The target is MbtH from Burkholderiales, a small protein associated with antibiotic synthesis. Its binding site spans the N-terminal segment, a strand flanked by tryptophans, and a helix with the loop that follows it.

Target sequence: MSTSCFDRDDDTFIVLVNHEDQYSIWPHWKAVPAGWTAVPGASGDKKTVLAFVDAAWTDMRPLSLRRWMDEQAAASR

Starting antibody Fv: VH: EVQLVQSGAEVKKPGASVKVSCKASGYDFTGHFIHWVRQAPGQGLEWIGGIEPEDDDTKYRRKFQGRVTMTADTSTSTVYMELSSLRSEDTAVYYCTRVTFFFGPQYPDYWGQGTLVTVSS VL: DVQVTQSPSSLSASVGDRVTITCRSSQSLSYSSLGYYVSWYLHKPGKAPQLLIYGASNRASGVPDRFSGSGSGTDFTLTISSLQPEDFATYYCLQGSIMDFTFGQGTKVEIK

Structure prediction before any mutation:
Amino acid sequence: MSTSCFDRDDDTFIVLVNHEDQYSIWPHWKAVPAGWTAVPGASGDKKTVLAFVDAAWTDMRPLSLRRWMDEQAAASR
Amino acid sequence: EVQLVQSGAEVKKPGASVKVSCKASGYDFTGHFIHWVRQAPGQGLEWIGGIEPEDDDTKYRRKFQGRVTMTADTSTSTVYMELSSLRSEDTAVYYCTRVTFFFGPQYPDYWGQGTLVTVSS
Amino acid sequence: DVQVTQSPSSLSASVGDRVTITCRSSQSLSYSSLGYYVSWYLHKPGKAPQLLIYGASNRASGVPDRFSGSGSGTDFTLTISSLQPEDFATYYCLQGSIMDFTFGQGTKVEIK
């Protein structure tokens, strides 16, 4: 069976967020990619971090798109 | 501009190996996955596997496991896919594609131009 | 292993027609209470596949408004509200995540 480090349910993961309010889960030992920041206090097994992301990420649109759409709606008033 | 540029067409005999390259530009190479997809003549798209380029973490579709190897060279922003023990059924156009790190809607967003690999006796 | 089935395998249509393509998986692939690991691609011979829809319902940048995606659980649809000449192609759904993807077998949309 081929497995990646992302398949290891017994590993410790952290939650990452980028400047667009998009989320990822990441093995705690793995280097954080450029443009991503660890969310303080959001770590644990895979189930725990998935529950965190489910609660935190409620609008899947990138932040820049959300702002653009809000500006377009305001300009139309 | 995100670009994925693949190596040229290959003609191989059964039992040989092929190594296809995919050179990425226009984005942070270590900030995304690279995956490989193929299409045999008259067939649909078939996912082969993927690689995280920083540490070469890989995952392969079961049917290719043992025959496929993916590697990355971060100094040249290039991913390689090697397929061994070639059969006539491996004749296909092979694509590399970029996949986002997002948890949630991960999807191929940019694609290479394709590399035709022909396996014939 | 997730199995993915598209319907129909092919169809003939005229410019201006509404086209609906369905994609069914053997397992639900929800990544959160709000989303699913589903994307849709357009593929023409000699070209690389082109992303149309990601996350089941979000149009990719530059994709015309006539393309829309919907669905939940195991059943998803791609709709083309008014078919244009450039839309005659093969369409694929893609399901999966975490470096484990499965394409549907494709739906060829041909000019009538």

Residues are numbered sequentially along each chain. All structures and binding effects described here are inferred by computation, not measured.

In the starting design, CDR-H3 covers the target strand with heavy-chain Phe101, Phe102 and Phe103. Heavy-chain Phe33 and light-chain Ile98 meet target Phe6. In CDR-H2, heavy-chain Glu52 and Asp55 form salt bridges with target Lys30, and heavy-chain Lys59 pairs with target Asp7.

Variant 1, heavy-chain F101R + light-chain Y31F, gives a predicted loss against the start. Heavy-chain Phe101 originally lies against target Trp26, Pro33 and Trp36, while light-chain Tyr31 only grazes target Met60. The variant cannot be placed reliably, but a charged arginine plausibly suits that nonpolar patch less well than phenylalanine.

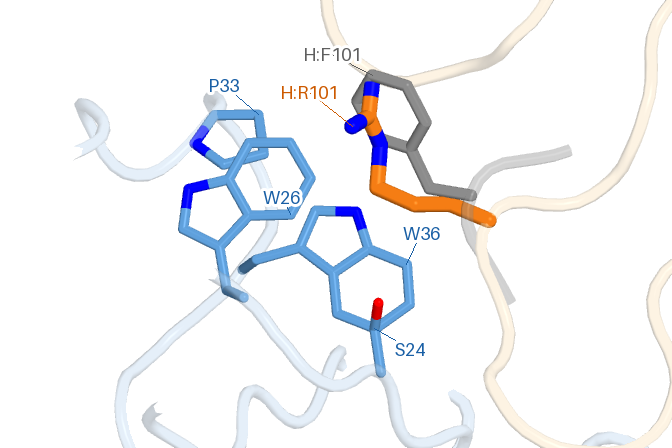
Heavy-chain F101R is shown with the old side chain in gray, the new in orange, and target Ser24, Trp26, Pro33 and Trp36 in blue. Only one of the repeated predictions is pictured each time, with dashes for its possible hydrogen bonds; the discussion ignores those that don't recur across predictions.

Variant 2, heavy-chain F101V + F103W with light-chain S33Y, underperforms in silico. It shrinks heavy-chain Phe101 and enlarges Phe103, which rests against target Ser24, Ile25, Leu50 and Val53. Either change could spoil the fit, though no dependable pose emerges to show how.

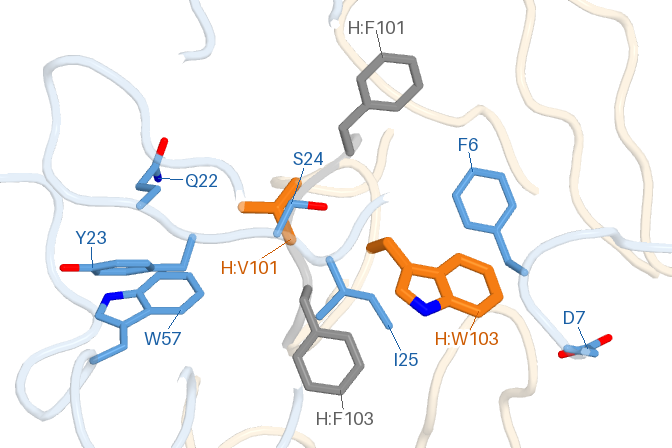
Heavy-chain F101V + F103W is shown with target Phe6, Gln22 to Ile25, and Trp57.

With variant 3, heavy-chain F103Y + light-chain Y36R, predicted affinity increases. Heavy-chain Tyr103 keeps the earlier packing and the backbone hydrogen bond to target Tyr23. Where light-chain Tyr36 has no lasting contact, arginine forms a salt bridge with target Asp54, hydrogen-bonds to the backbone of target Trp57 and lies against target Met60. Its reach and charge probably explain the gain, and this variant becomes the working design.

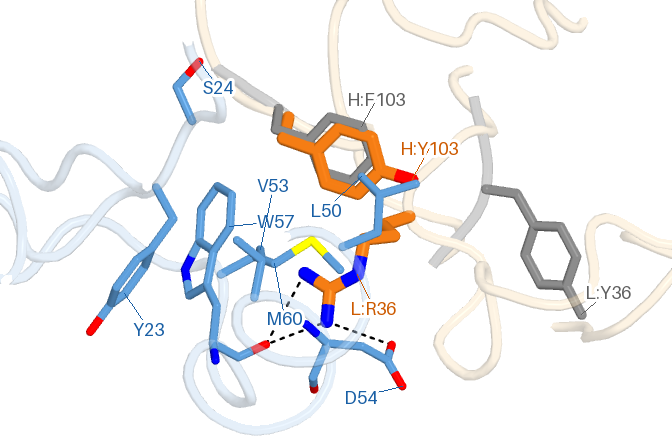
Heavy-chain F103Y + light-chain Y36R appears with target Tyr23, Leu50, Asp54, Trp57 and Met60.

Variant 4, light-chain S33A + R36Q, is disfavored by the calculation. Light-chain Ala33 still bonds to target Asp54 through its backbone, but the shorter, neutral Gln36 retains none of the arginine's contacts. New packing elsewhere, on target Met1 and Thr58, apparently does not compensate.

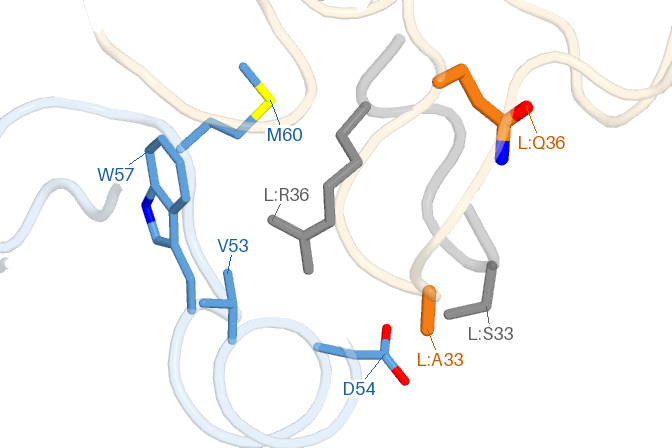
Light-chain S33A + R36Q is shown beside target Val53, Asp54, Trp57 and Met60.

Variant 5, heavy-chain P105N + light-chain S33G, brings a large predicted loss. In the working design, heavy-chain Pro105 contacts target Trp57 and Met60, and light-chain Ser33 hydrogen-bonds to target Asp54. Both replacements may loosen their loops, although the new binding arrangement is uncertain.

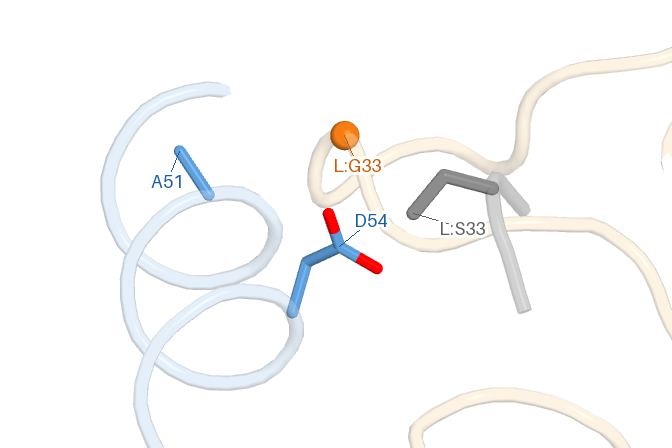
Light-chain S33G is shown near target Ala51 and Asp54, with the variant laid onto the earlier design's pose.

In variant 6, heavy-chain T58K with light-chain R36K + Y54K, the modelled interaction gets much weaker. Heavy-chain position 58 stays peripheral. Neither light-chain lysine engages the target steadily, so the arginine's contacts disappear along with the packing of light-chain Tyr54 on target Met60. Positive charge alone seems unable to replace arginine's broad hydrogen-bonding group.

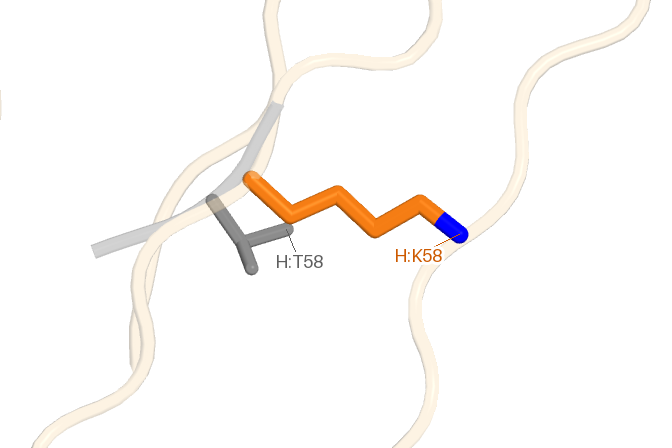
Heavy-chain T58K is shown with no target residue close enough to draw.

Variant 7, heavy-chain F101S with light-chain L34W + R36M, underperforms the working design in silico. Light-chain Trp34 gains contacts with target Asp54, Trp57 and Met60, but light-chain Met36 only brushes that region. The small heavy-chain Ser101 gives up the aromatic packing, and neighboring Phe102 loses its hold on target Gln22 and Trp57.

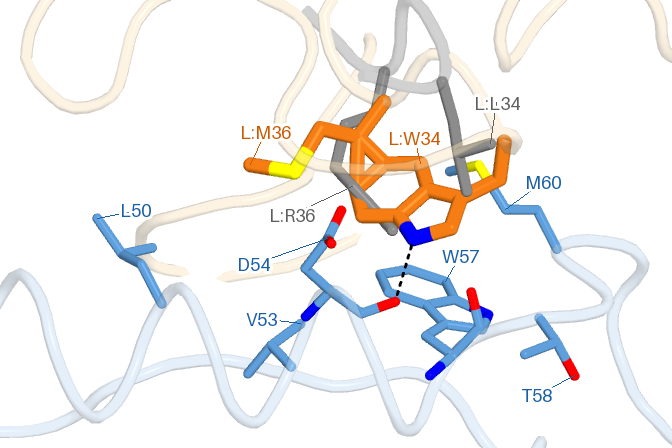
Light-chain L34W + R36M appears with target Asp54, Trp57, Thr58 and Met60.

For variant 8, heavy-chain F101R + F102N, predicted affinity decreases sharply. Polar side chains replace both rings, including that of heavy-chain Phe102, which sits against target Gln22, Trp36 and Trp57. No reliable pose results, but lost hydrophobic burial is a likely cause.

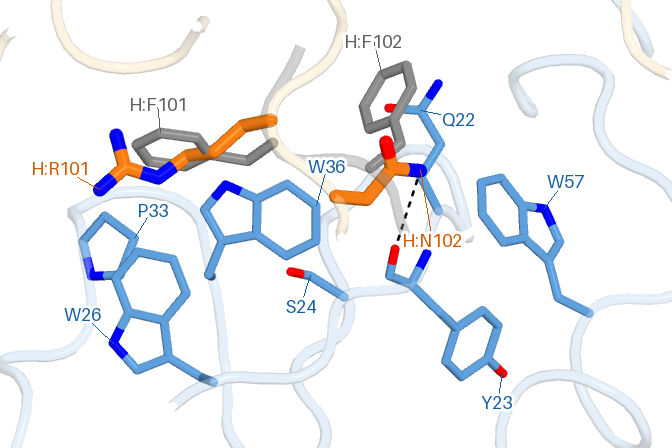
Heavy-chain F101R + F102N is shown among target Gln22, Trp26, Pro33, Trp36 and Trp57.

Variant 9, heavy-chain F33V + light-chain L34Y, gives a predicted loss. Heavy-chain Val33 no longer reaches target Phe6, and light-chain Tyr34 remains marginal. CDR-H3 also loses its packing on target Pro33 and its backbone bond to target Tyr23, suggesting effects beyond the edited positions.

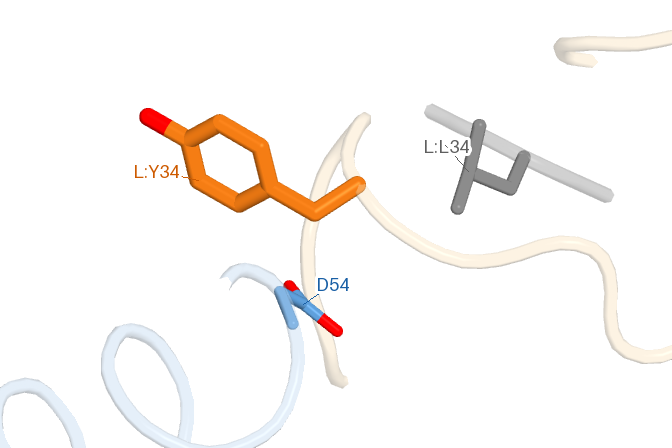
Light-chain L34Y is shown near target Asp54, with the old binder laid onto the new pose.

Variant 10, heavy-chain K59V + light-chain R36G, is disfavored by the calculation. Heavy-chain Val59 still touches target Ser4 but cannot form the salt bridge to target Asp7. Light-chain Gly36 loses all the arginine's contacts, so charge pairing is removed in separate parts of the site.

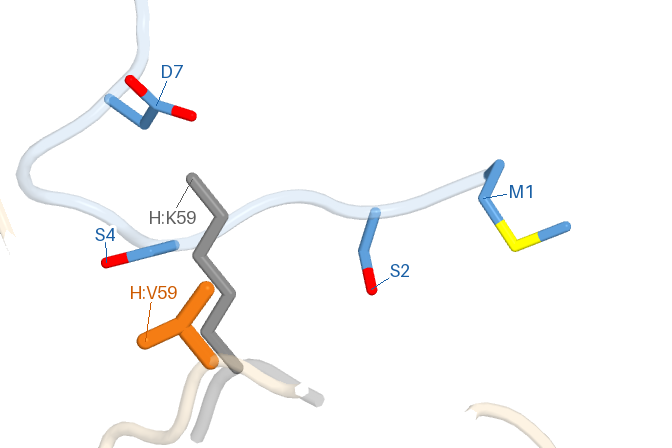
Heavy-chain K59V appears with target Met1, Ser2, Ser4 and Asp7.

In variant 11, heavy-chain D28M + F102H with light-chain R36Y, the modelled interaction gets weaker. Heavy-chain Met28 adds packing on target Ala34, and heavy-chain His102 keeps the phenylalanine's partners. The restored light-chain Tyr36 again makes no stable contact, which makes it the likeliest cause.

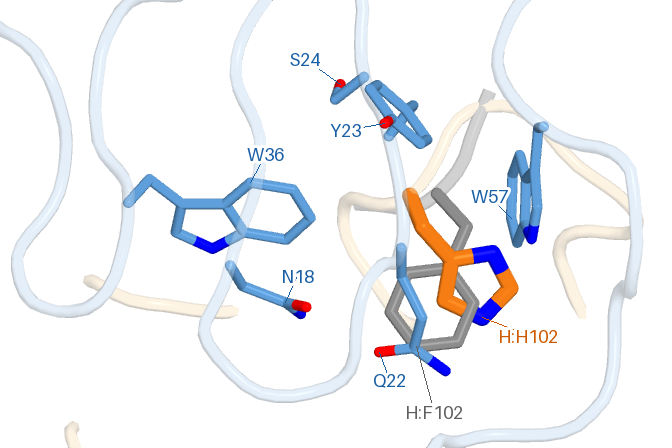
Heavy-chain F102H is shown with target Gln22, Trp36 and Trp57.

Variant 12, heavy-chain F102L + light-chain L34V, outperforms the working design in silico. Heavy-chain Leu102 keeps target Gln22 and Trp36 but no longer meets Trp57. Light-chain Val34 drops the leucine's glancing contacts, and light-chain Ser33 loses its bond to target Asp54. These contacts do not explain the gain. Both edits are carried forward.

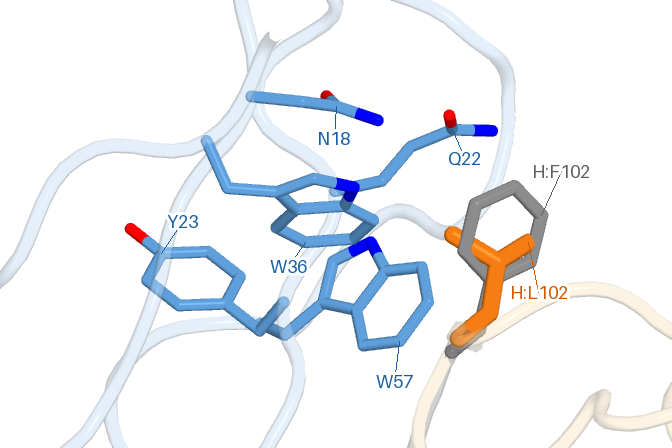
Heavy-chain F102L appears beside target Gln22, Trp36 and Trp57.

Variant 13, heavy-chain D57T with light-chain Y31K + I98M, is strongly disfavored by the calculation. Before the edits, heavy-chain Asp57 hydrogen-bonds to target Ser4 and the Cys5 backbone, while light-chain Tyr31 and Ile98 contact target Leu50 and Phe6, respectively. Any of these could be disturbed, but the variant has no trustworthy pose.

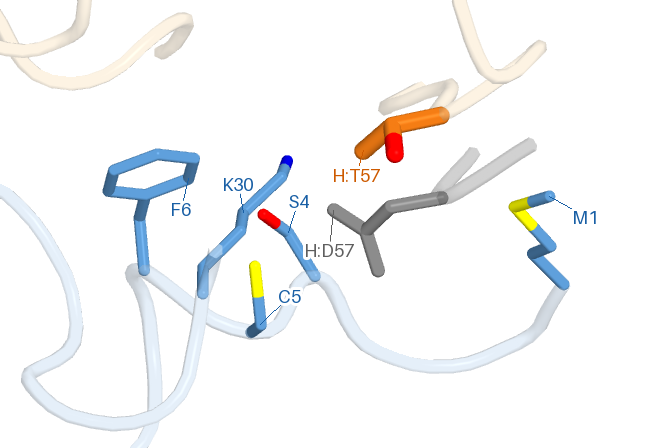
Heavy-chain D57T is shown with target Ser4, Cys5, Phe6 and Lys30.

Variant 14, heavy-chain F33M with light-chain S32A + G55R, produces a large predicted loss. It removes the heavy-chain ring on target Phe6 and replaces a light-chain glycine near target Met60 with bulky arginine. Poorer packing and crowding are both plausible, though the new contacts cannot be assigned.

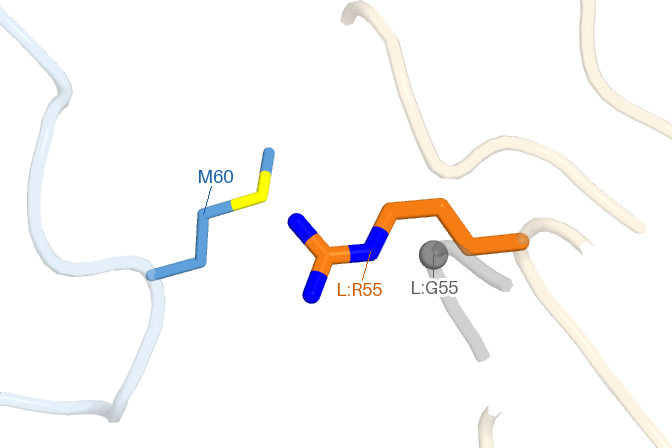
Light-chain G55R is shown next to target Met60.

With variant 15, light-chain Y31H + S33N + R36L, predicted affinity decreases. Light-chain position 31 shifts from target Leu50 to Asp54, to which light-chain Asn33 also gains hydrogen bonds. Light-chain Leu36, however, loses the bond to the target Trp57 backbone and only skims target Met60, which may outweigh those additions.

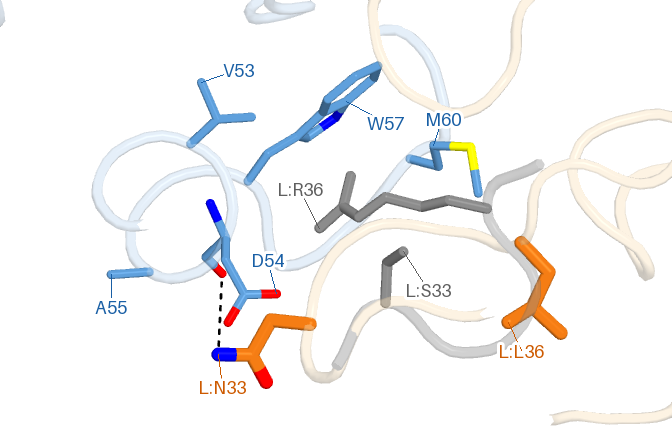
Light-chain S33N + R36L appears with target Val53, Asp54, Trp57 and Met60.

Variant 16, heavy-chain E54S + L102F + Y103G, gives a predicted gain and becomes the working design. Heavy-chain position 54 has no steady contact before or after, while heavy-chain Phe102 regains target Trp57. Heavy-chain Gly103 gives up packing on target Ser24, Ile25 and Leu50 but keeps the backbone bond to target Tyr23. A ring there thus appears dispensable, although no single edit can be credited.

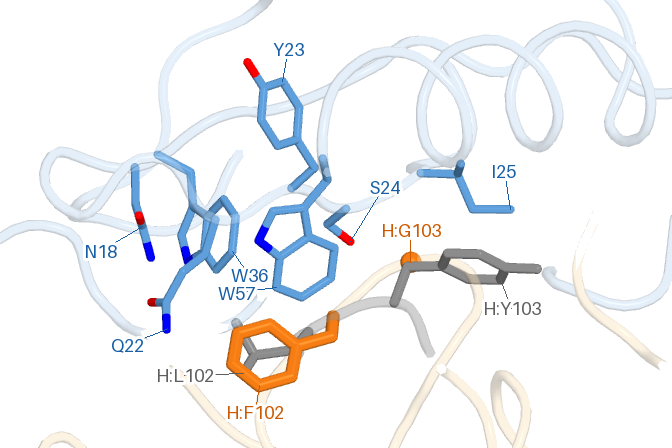
Heavy-chain L102F + Y103G is shown with target Gln22 to Ile25, Trp36 and Trp57.

Variant 16 is the best of the series, with a confidently modelled interface and a large predicted gain over the start. It differs from the start by heavy-chain E54S + F103G and light-chain L34V + Y36R.

Final design: VH: EVQLVQSGAEVKKPGASVKVSCKASGYDFTGHFIHWVRQAPGQGLEWIGGIEPSDDDTKYRRKFQGRVTMTADTSTSTVYMELSSLRSEDTAVYYCTRVTFFGGPQYPDYWGQGTLVTVSS VL: DVQVTQSPSSLSASVGDRVTITCRSSQSLSYSSVGRYVSWYLHKPGKAPQLLIYGASNRASGVPDRFSGSGSGTDFTLTISSLQPEDFATYYCLQGSIMDFTFGQGTKVEIK

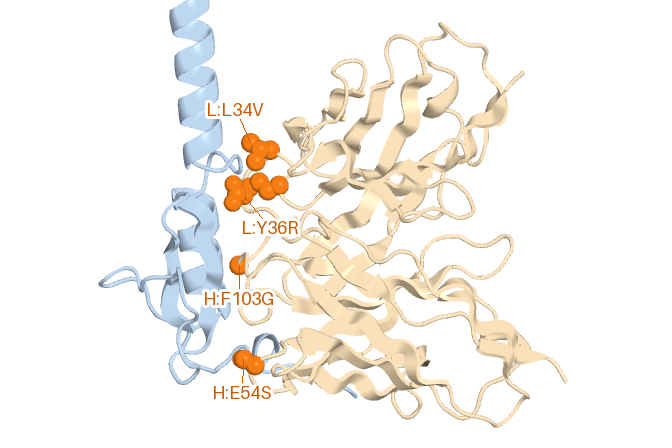
The whole final complex is shown with the target in pale blue, the binder in pale orange, and side chains that differ from the start as orange spheres.

Against this target, the predictions favor a hydrophobic CDR-H3 center bordered by specific polar contacts, although grouped edits leave each position's role an inference. Heavy-chain position 101 favors phenylalanine against target Trp26, Pro33 and Trp36. Heavy-chain position 102 accepts phenylalanine or leucine, and position 103 seems to matter chiefly for its backbone bond to target Tyr23. Light-chain position 36 favors arginine, which spans target Asp54, Trp57 and Met60; every variant that replaces it underperforms in silico, even with lysine.

The predictions also favor keeping heavy-chain Phe33 and light-chain Ile98 on target Phe6, and heavy-chain Pro105 and light-chain Tyr54 on target Met60. In CDR-H2, the favored designs retain acidic heavy-chain Glu52 and Asp55 facing target Lys30, heavy-chain Asp57 at target Ser4 and Cys5, and basic heavy-chain Lys59 facing target Asp7. The changes they disfavor are small or charged residues at heavy-chain position 101, polar replacements at heavy-chain positions 102 and 105, and peripheral contacts gained at the expense of light-chain Arg36.